Client: The target is a nucleotidyltransferase from Paracoccus, possibly just one domain of it: MQSQTPSQALQYGRNLIRELAVRHRTVNPRVFGSVLTGRDRADSDLDVLVEPLPETTLFDLGGLQDALEEALGVRVDVKTPMDLPPHIRAEVLRQALPV

The starting minibinder is: DENLSPEEKVEKKIKKKARGIRILIFFFRNPAIRTINFVEEIKMLLEEIEEPEEGSEKTPEDLIEEIKEKFKEHAELLERFVKEAAELIAEILN

In silico complex, binder last:
């Protein structure tokens, strides 16, 4: 398995993440999870939070996740706010940082 | 395409189908996540009906109405999922 961590992928891939988010009809790409706490490892997911537009489909979101994994070489988990568990949703939204 | 060997053509088809399957996995996983979250939201509202929060101005009737709206919204999400799933499966696996 390749050794690049999500933090390293993010460091060099910010513009690509923004570009792919737009291509897949999402806005406001943010990161959350282990990348924020510095506890990420090579087998960790890069947790990406996006805002869907009214026309955004699950095809868009699944396509975004797949495109990010291929382009960055790390596992990526794409979520929208409603995909977050309700009991932690507000805290995750507060802590998430823009790409 | 005309410059690809037979082996390269087969590999390209396999990669395209694998990508489609990964998207299908995401597609089926998402409504499951949304359903779990929906159930938790309903439980939180029901707990509020049984043990009202201090300073809340919501009546039990308000909370029941909110629950009804959440069930309606979730049923609509599942309906969209079913319609889209049939099309996606046919496109990727046929």
């Amino acid at each position: 398995m390749q050794s690049q961590t999500p933090s390293q992928a993010l460091q060099y891939g910010r513009n690509l993440i923004r570009e792919l988010a737009v291509r897949h009809r999402t806005v406001n790409p943010r990161v959350f999870g282990s990348v924020l706490t510095g506890r990420d490892r090579a087998d960790s997911d890069l947790d990406v939070l996006v805002e869907p537009l009214p026309e955004t489909t699950l095809f868009d979101l699944g396509g975004l996740q797949d495109a990010l994994e291929e382009a960055l070489g790390v596992r990526v988990d794409v979520k929208t706010p409603m995909d977050l568990p309700p009991h932690i949703r507000a805290e995750v939204l507060r802590q998430a940082l823009p790409v | 395409d005309e410059n690809l060997s037979p082996e390269e053509k087969v590999e390209k088809k396999i990669k395209k189908k694998a990508r489609g399957i990964r998207i299908l996995i995401f597609f089926f996983r998402n409504p499951a996540i949304r359903t779990i979250n929906f159930v938790e939201e309903i439980k939180m509202l029901l707990e509020e009906i049984e043990e009202p929060e201090e300073g809340s101005e919501k009546t039990p009737e308000d909370l029941i109405e909110e629950i009804k709206e959440k069930f309606k919204e979730h049923a609509e999400l599942l309906e969209r999922f079913v319609k889209e799933a049939a099309e996606l499966i046919a496109e990727i696996l046929n």

Consultant: Every structure and binding effect we discuss is computed, not measured.

Client: Is predicted binding lower or higher after R22Y/L88F?

Consultant: Plainly lower. Arg22, on the binder's first helix, forms a salt bridge with target Asp66, whereas neutral tyrosine finds no steady partner. On the second helix, Phe88 rests against target Phe59 as leucine does. The lost charge pair is the likelier cause, though the changes come together.

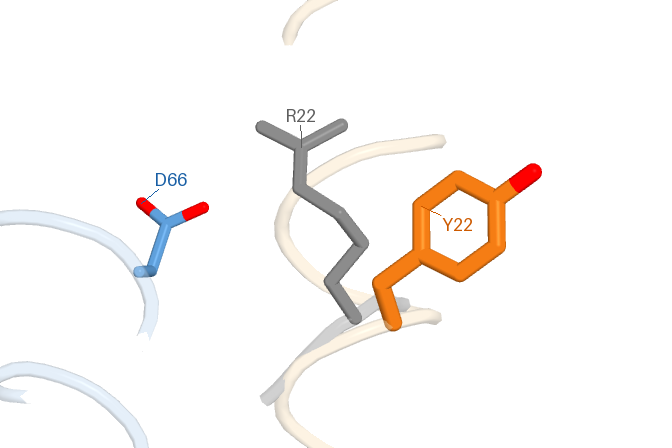
R22Y beside target Asp66, with the old side chain gray, the new one orange and target residues blue. Only one of the repeated predictions is pictured each time, with dashes for its possible hydrogen bonds; the text follows the consensus of the predictions, so the two can differ.

Client: Up, down or flat: what does N37P/E84N do to binding?

Consultant: Far down, with no reliable binding pose predicted. Binder Asn37 hydrogen-bonds to the target backbone at Met82, Asp83 and Leu84. Proline cannot donate such bonds and tends to bend helices. Binder Glu84 has no steady contact here, so I suspect the proline more.

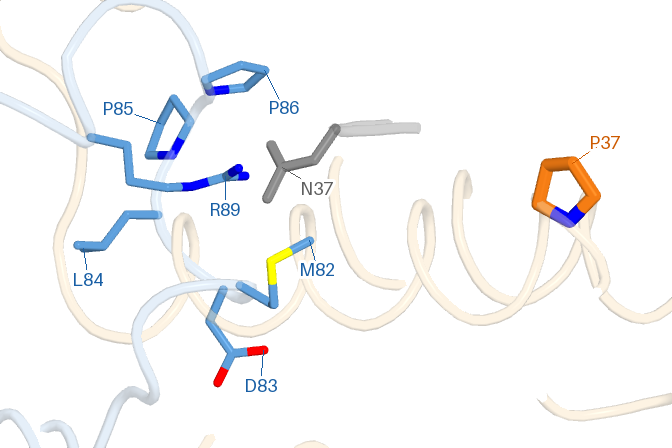
N37P laid onto the earlier pose, near target Met82 through Pro86 and Arg89.

Client: I'm tempted to drop R22M from the panel. Would I miss a better binder?

Consultant: No, predicted binding declines sharply. Methionine is long and flexible like arginine, but uncharged, and the bridge to target Asp66 disappears. As this change stands alone, it suggests that the position needs a positive charge.

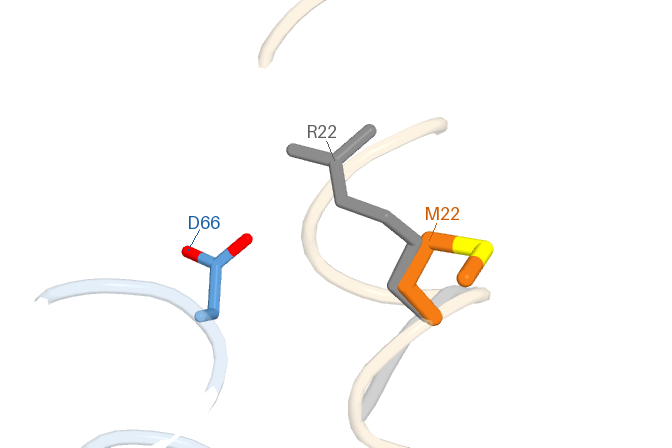
R22M beside target Asp66.

Client: How's binding affected by I33A/E84K?

Consultant: Very negatively: the prediction settles on no dependable pose. Binder Ile33 lies against target Asp83, and alanine offers less surface there. E84K reverses a charge at a binder position without steady contacts. Either could be responsible.

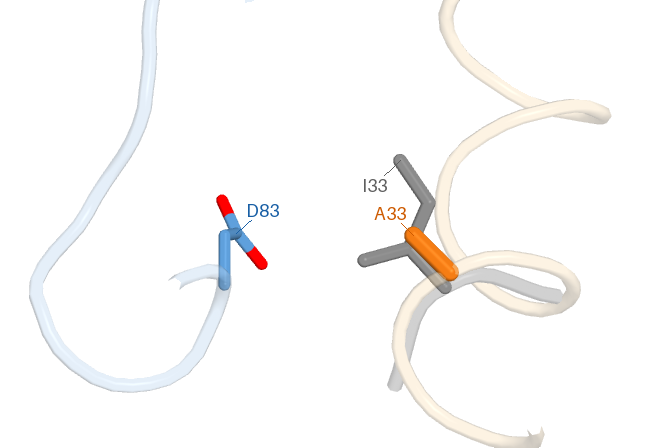
I33A beside target Asp83.

Client: Suppose R22Y/N30K were introduced. What would happen?

Consultant: Binding would probably weaken greatly, as no trustworthy pose emerges. Tyrosine again removes the charge facing target Asp66. Binder Asn30 touches target Leu58 and hydrogen-bonds to Asp83, and a long, charged lysine may fit poorly beside that leucine.

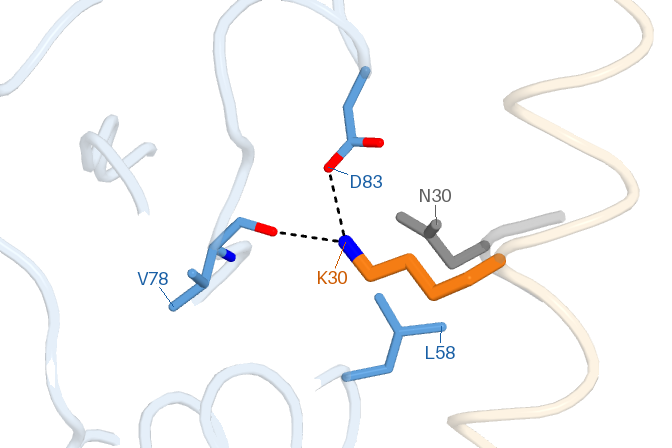
N30K near target Leu58, Val78 and Asp83.

Client: Is binding lower or higher after F27Y/E40D?

Consultant: Neither; it's predicted to be essentially the same. Binder Tyr27 keeps phenylalanine's contact with target Leu58, while Asp40 stays on target Pro86 and also meets His87. Both changes preserve most of the original chemistry. The starting design remains the running best.

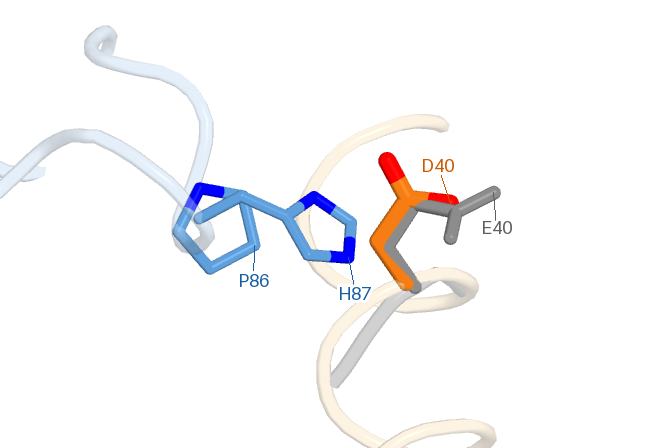
E40D near target Pro86 and His87.

Client: Up, down or flat for F27M?

Consultant: Far up in the prediction, making this candidate the running best. Binder Phe27 packs against target Leu58, but methionine reaches Phe59 too. Its flexible chain may fit this hydrophobic patch better than a rigid ring. Elsewhere, binder Arg34 gains a salt bridge to target Asp83, and binder Phe81 and Glu84 meet target Leu58 and Thr57, respectively, so the benefit may be spread across the interface.

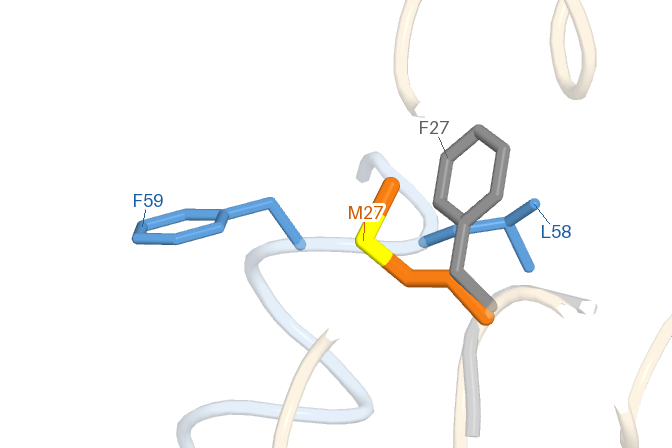
F27M beside target Leu58 and Phe59.

Client: Would dropping R34M/N37Q mean missing a better binder?

Consultant: No, it's predicted to bind far worse than the running best, which now carries Met27. Binder Met34 still touches target Met82 but loses the Asp83 salt bridge. Gln37, one carbon longer than asparagine, only grazes the target and loses the backbone hydrogen bonds. Binder Glu41's bridge to target Arg89 goes too. This region seems to need both charge and precise reach.

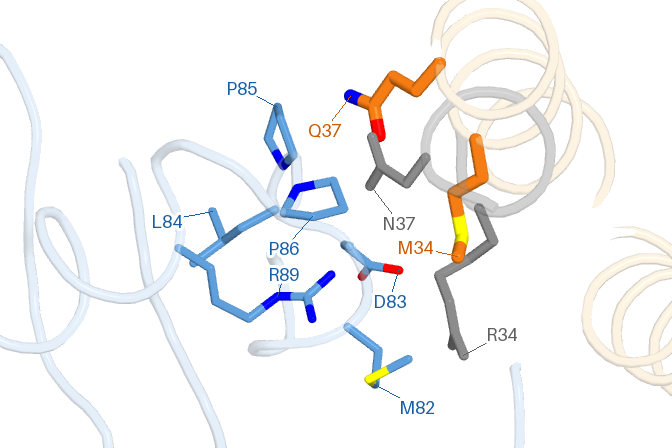
R34M/N37Q near target Met82 through Pro86 and Arg89.

Client: How's binding affected by M27I/R34N?

Consultant: Negatively, by a large predicted margin. Binder Ile27, shorter and branched, retains target Leu58 but not Phe59. Asn34 hydrogen-bonds to target Asp83, but gives up arginine's salt bridge and its packing against Met82. Both losses may contribute.

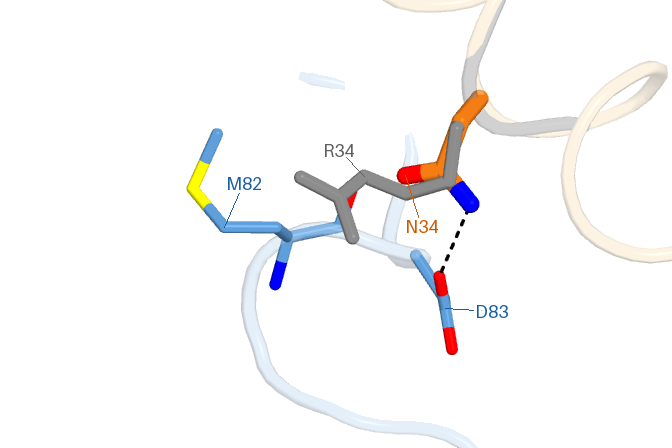
R34N beside target Met82 and Asp83.

Client: Suppose M27P were introduced?

Consultant: Binding would probably be far weaker, with no convincing pose. Proline removes the side chain that covers target Leu58 and Phe59. It also lacks the backbone NH used in helical hydrogen bonding, so it likely distorts the binder's main contact helix.

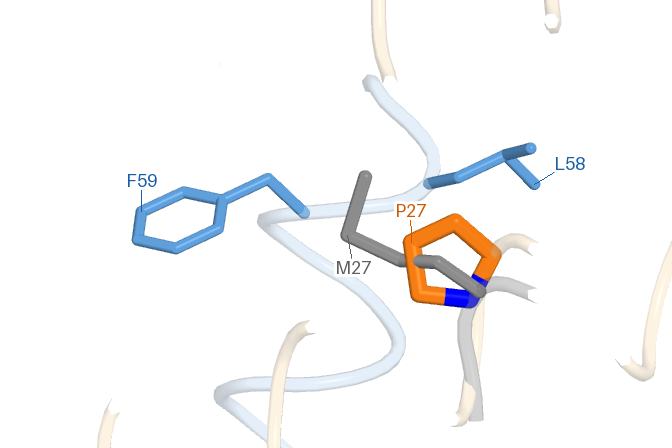
M27P beside target Leu58 and Phe59.

Client: Lower or higher after F71M?

Consultant: Neither, in the prediction. Position 71 is on the binder's second helix, and neither side chain steadily touches the target. Exchanging one hydrophobic residue for another seems tolerated there.

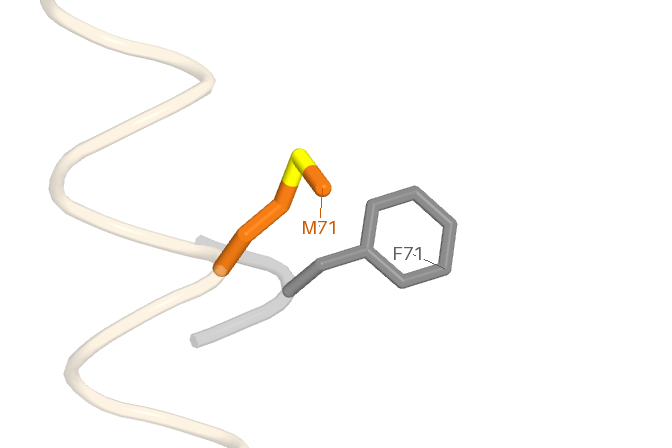
F71M, with no target residue close enough to draw.

Client: Up, down or flat for I33T/R34N?

Consultant: Plainly down, as modelled. In the running best, binder Ile33 only brushes target Lys79 and Asp83, and threonine just brushes Asp83. Asn34 again trades the Asp83 salt bridge and Met82 packing for a hydrogen bond. That looks the larger loss, though R34N is not isolated.

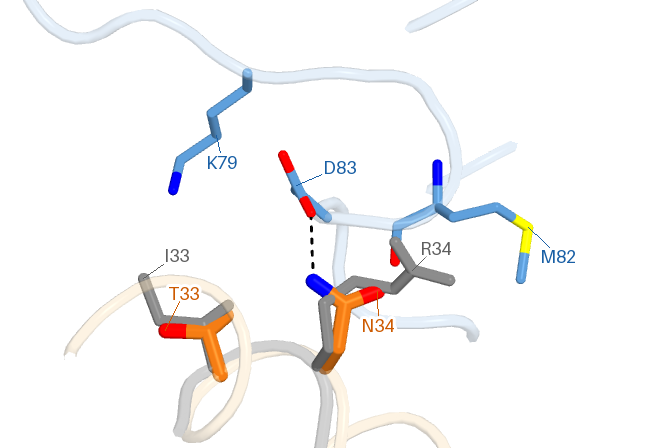
I33T/R34N near target Lys79, Met82 and Asp83.

Client: If I drop R22K/P31D, do I miss a better binder?

Consultant: No, it's expected to bind about the same. Binder Lys22 keeps the bridge to target Asp66, unlike tyrosine or methionine, supporting the idea that charge is what counts. Asp31 gives up only proline's glancing contact with target Leu58. Binder Met27 slips off target Phe59 without evident cost, so that contact may not fully explain methionine's advantage.

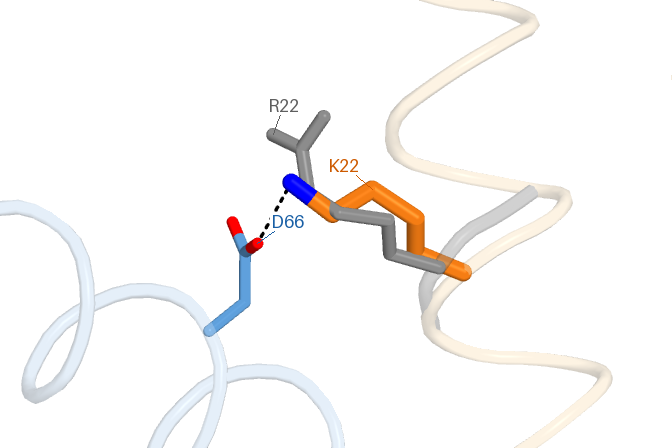
R22K beside target Asp66.

Client: How's binding affected by R19K?

Consultant: It isn't, really, in the prediction. Binder Arg19 also forms a salt bridge with target Asp66, which lysine scarcely reaches. Perhaps binder Arg22, one helical turn away, is partner enough while position 19 stays positive.

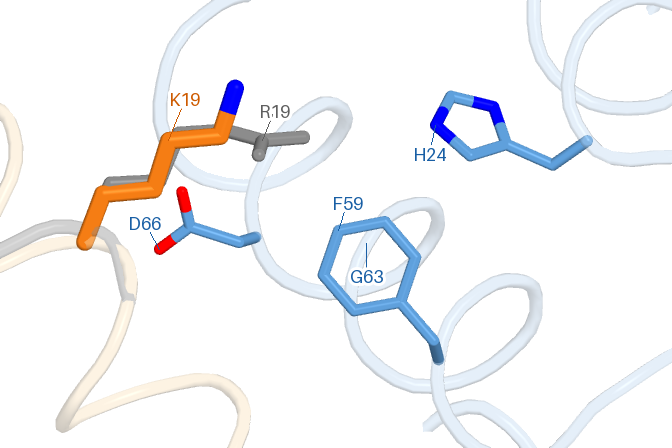
R19K near target His24, Phe59, Gly63 and Asp66.

Client: What would happen with G20L/R80Q?

Consultant: Binding would likely show a plain improvement, so this becomes the running best. Neither original residue holds a steady contact. Now binder Leu20 packs against target Phe59, and Gln80, on the second helix, hydrogen-bonds to the backbone of Thr56 in a target loop. Leucine also favors a helix more than glycine does. Either change, or both, could account for the gain.

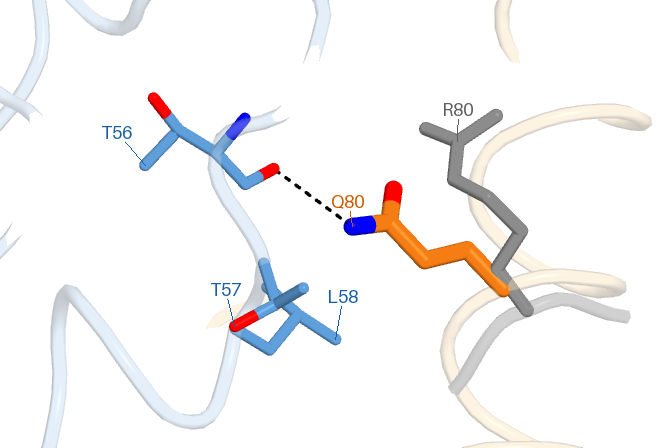
R80Q near target Thr56, Thr57 and Leu58.

Client: Is binding lower or higher after F26S/E41D?

Consultant: Much lower in the prediction, against a running best that now has Leu20, Met27 and Gln80. Binder Phe26 covers Leu61, Gly62 and Gln65 on a target helix, where glycine leaves room for a ring. Serine offers only a hydrogen bond to Gln65. The shorter Asp41 loses the salt bridge to target Arg89, and binder Asn37 loses some backbone bonds. New polar contacts from binder Asn30 evidently don't compensate.

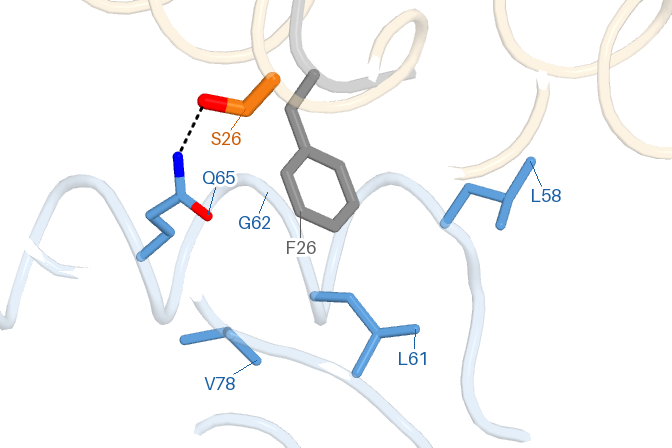
F26S near target Leu58, Leu61, Gly62, Gln65 and Val78.

Client: Up, down or flat for P31L?

Consultant: Flat, as modelled. Like proline, binder Leu31 only skims target Leu58. Other contacts shift: binder Leu77 gains target Leu58, for instance, while binder Leu20 loses target Phe59. Position 31 seems peripheral.

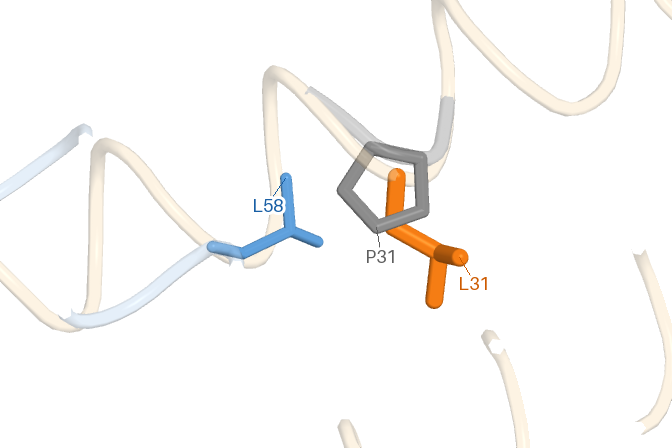
P31L beside target Leu58.

Client: I'm tempted to drop L20M/E84H. Would I miss a better binder?

Consultant: No, predicted binding plainly declines. Binder Met20 loses leucine's contact with target Phe59, though the previous candidate loses that without harm. Binder Glu84 by now hydrogen-bonds to the backbone of target Leu58 and Phe59, whereas histidine only rests against Thr57. A carboxylate suits exposed backbone NH groups near a helix's start, so I suspect E84H, without being able to separate the two.

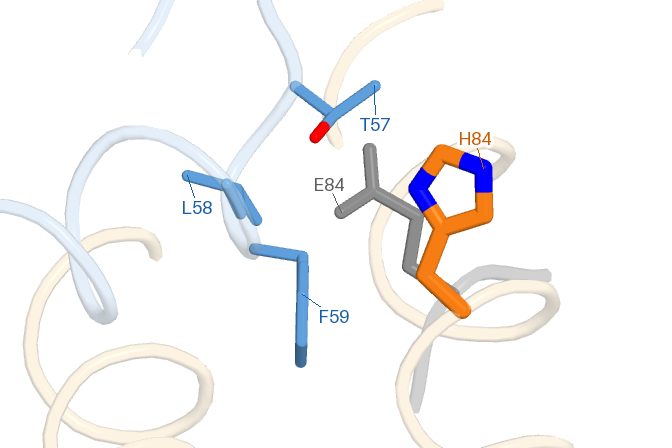
E84H near target Thr57, Leu58 and Phe59.

Client: How's binding affected by N30L?

Consultant: Hardly at all, by prediction, so the running best stays. Binder Leu30 gives up asparagine's hydrogen bond to target Asp83 and packs against Leu58 instead. Lying between polar and hydrophobic surfaces, this position can apparently use either.

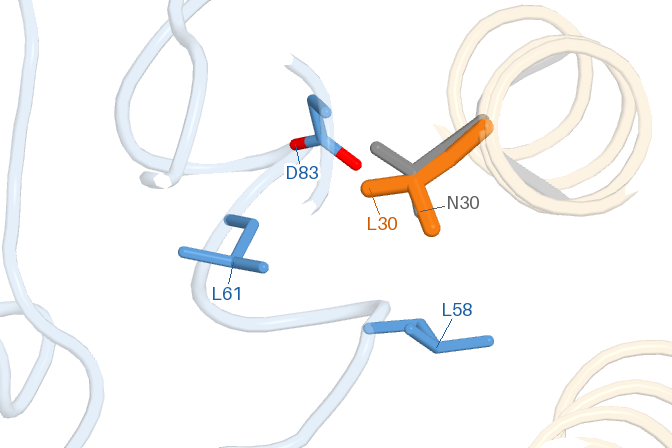
N30L near target Leu58, Leu61 and Asp83.

Client: Which design comes out best overall?

Consultant: The one carrying G20L/F27M/R80Q, predicted to bind far better than the start and with a confidently modelled interface: DENLSPEEKVEKKIKKKARLIRILIFMFRNPAIRTINFVEEIKMLLEEIEEPEEGSEKTPEDLIEEIKEKFKEHAELLEQFVKEAAELIAEILN

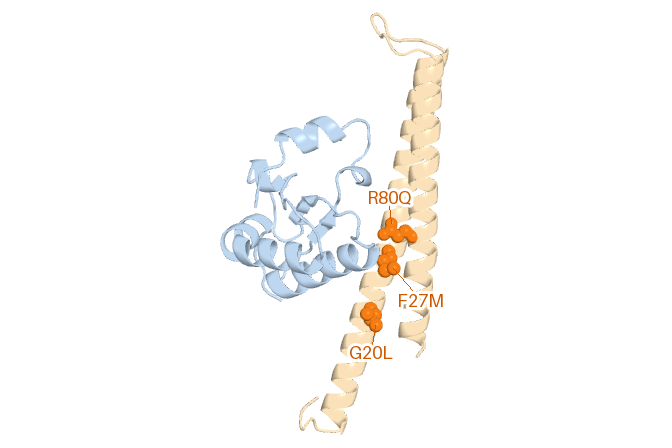
The final complex, with the target pale blue, the binder pale orange and side chains that differ from the start as orange spheres.

Client: What does this target want from a binder?

Consultant: The predictions favor hydrophobic cover along the target helix bearing Leu58, Phe59 and Gly62. Methionine at binder position 27 is the clearest gain, accompanied by Leu20, Ile23 and Phe26 on the first helix and Phe81 and Leu88 on the second.

Around that patch, they favor a positive charge at binder position 22 for target Asp66, and Arg34 against target Met82 and Asp83. Binder Asn37 bonds to the target backbone from Met82 to Leu84, and binder Glu41 reaches target Arg89. On the second helix, Gln80 and Glu84 bond to the target backbone at Thr56, Leu58 and Phe59. Apart from positions 22 and 27, this advice rests on paired changes or contacts alone.

Binder positions 30, 31 and 71 allow some freedom, and position 19 accepts lysine. The predictions argue against neutralizing position 22, placing proline at 27 or 37, shrinking Phe26 or Ile33, and replacing Arg34, Asn37, Glu41 or Glu84 with side chains of different reach or charge.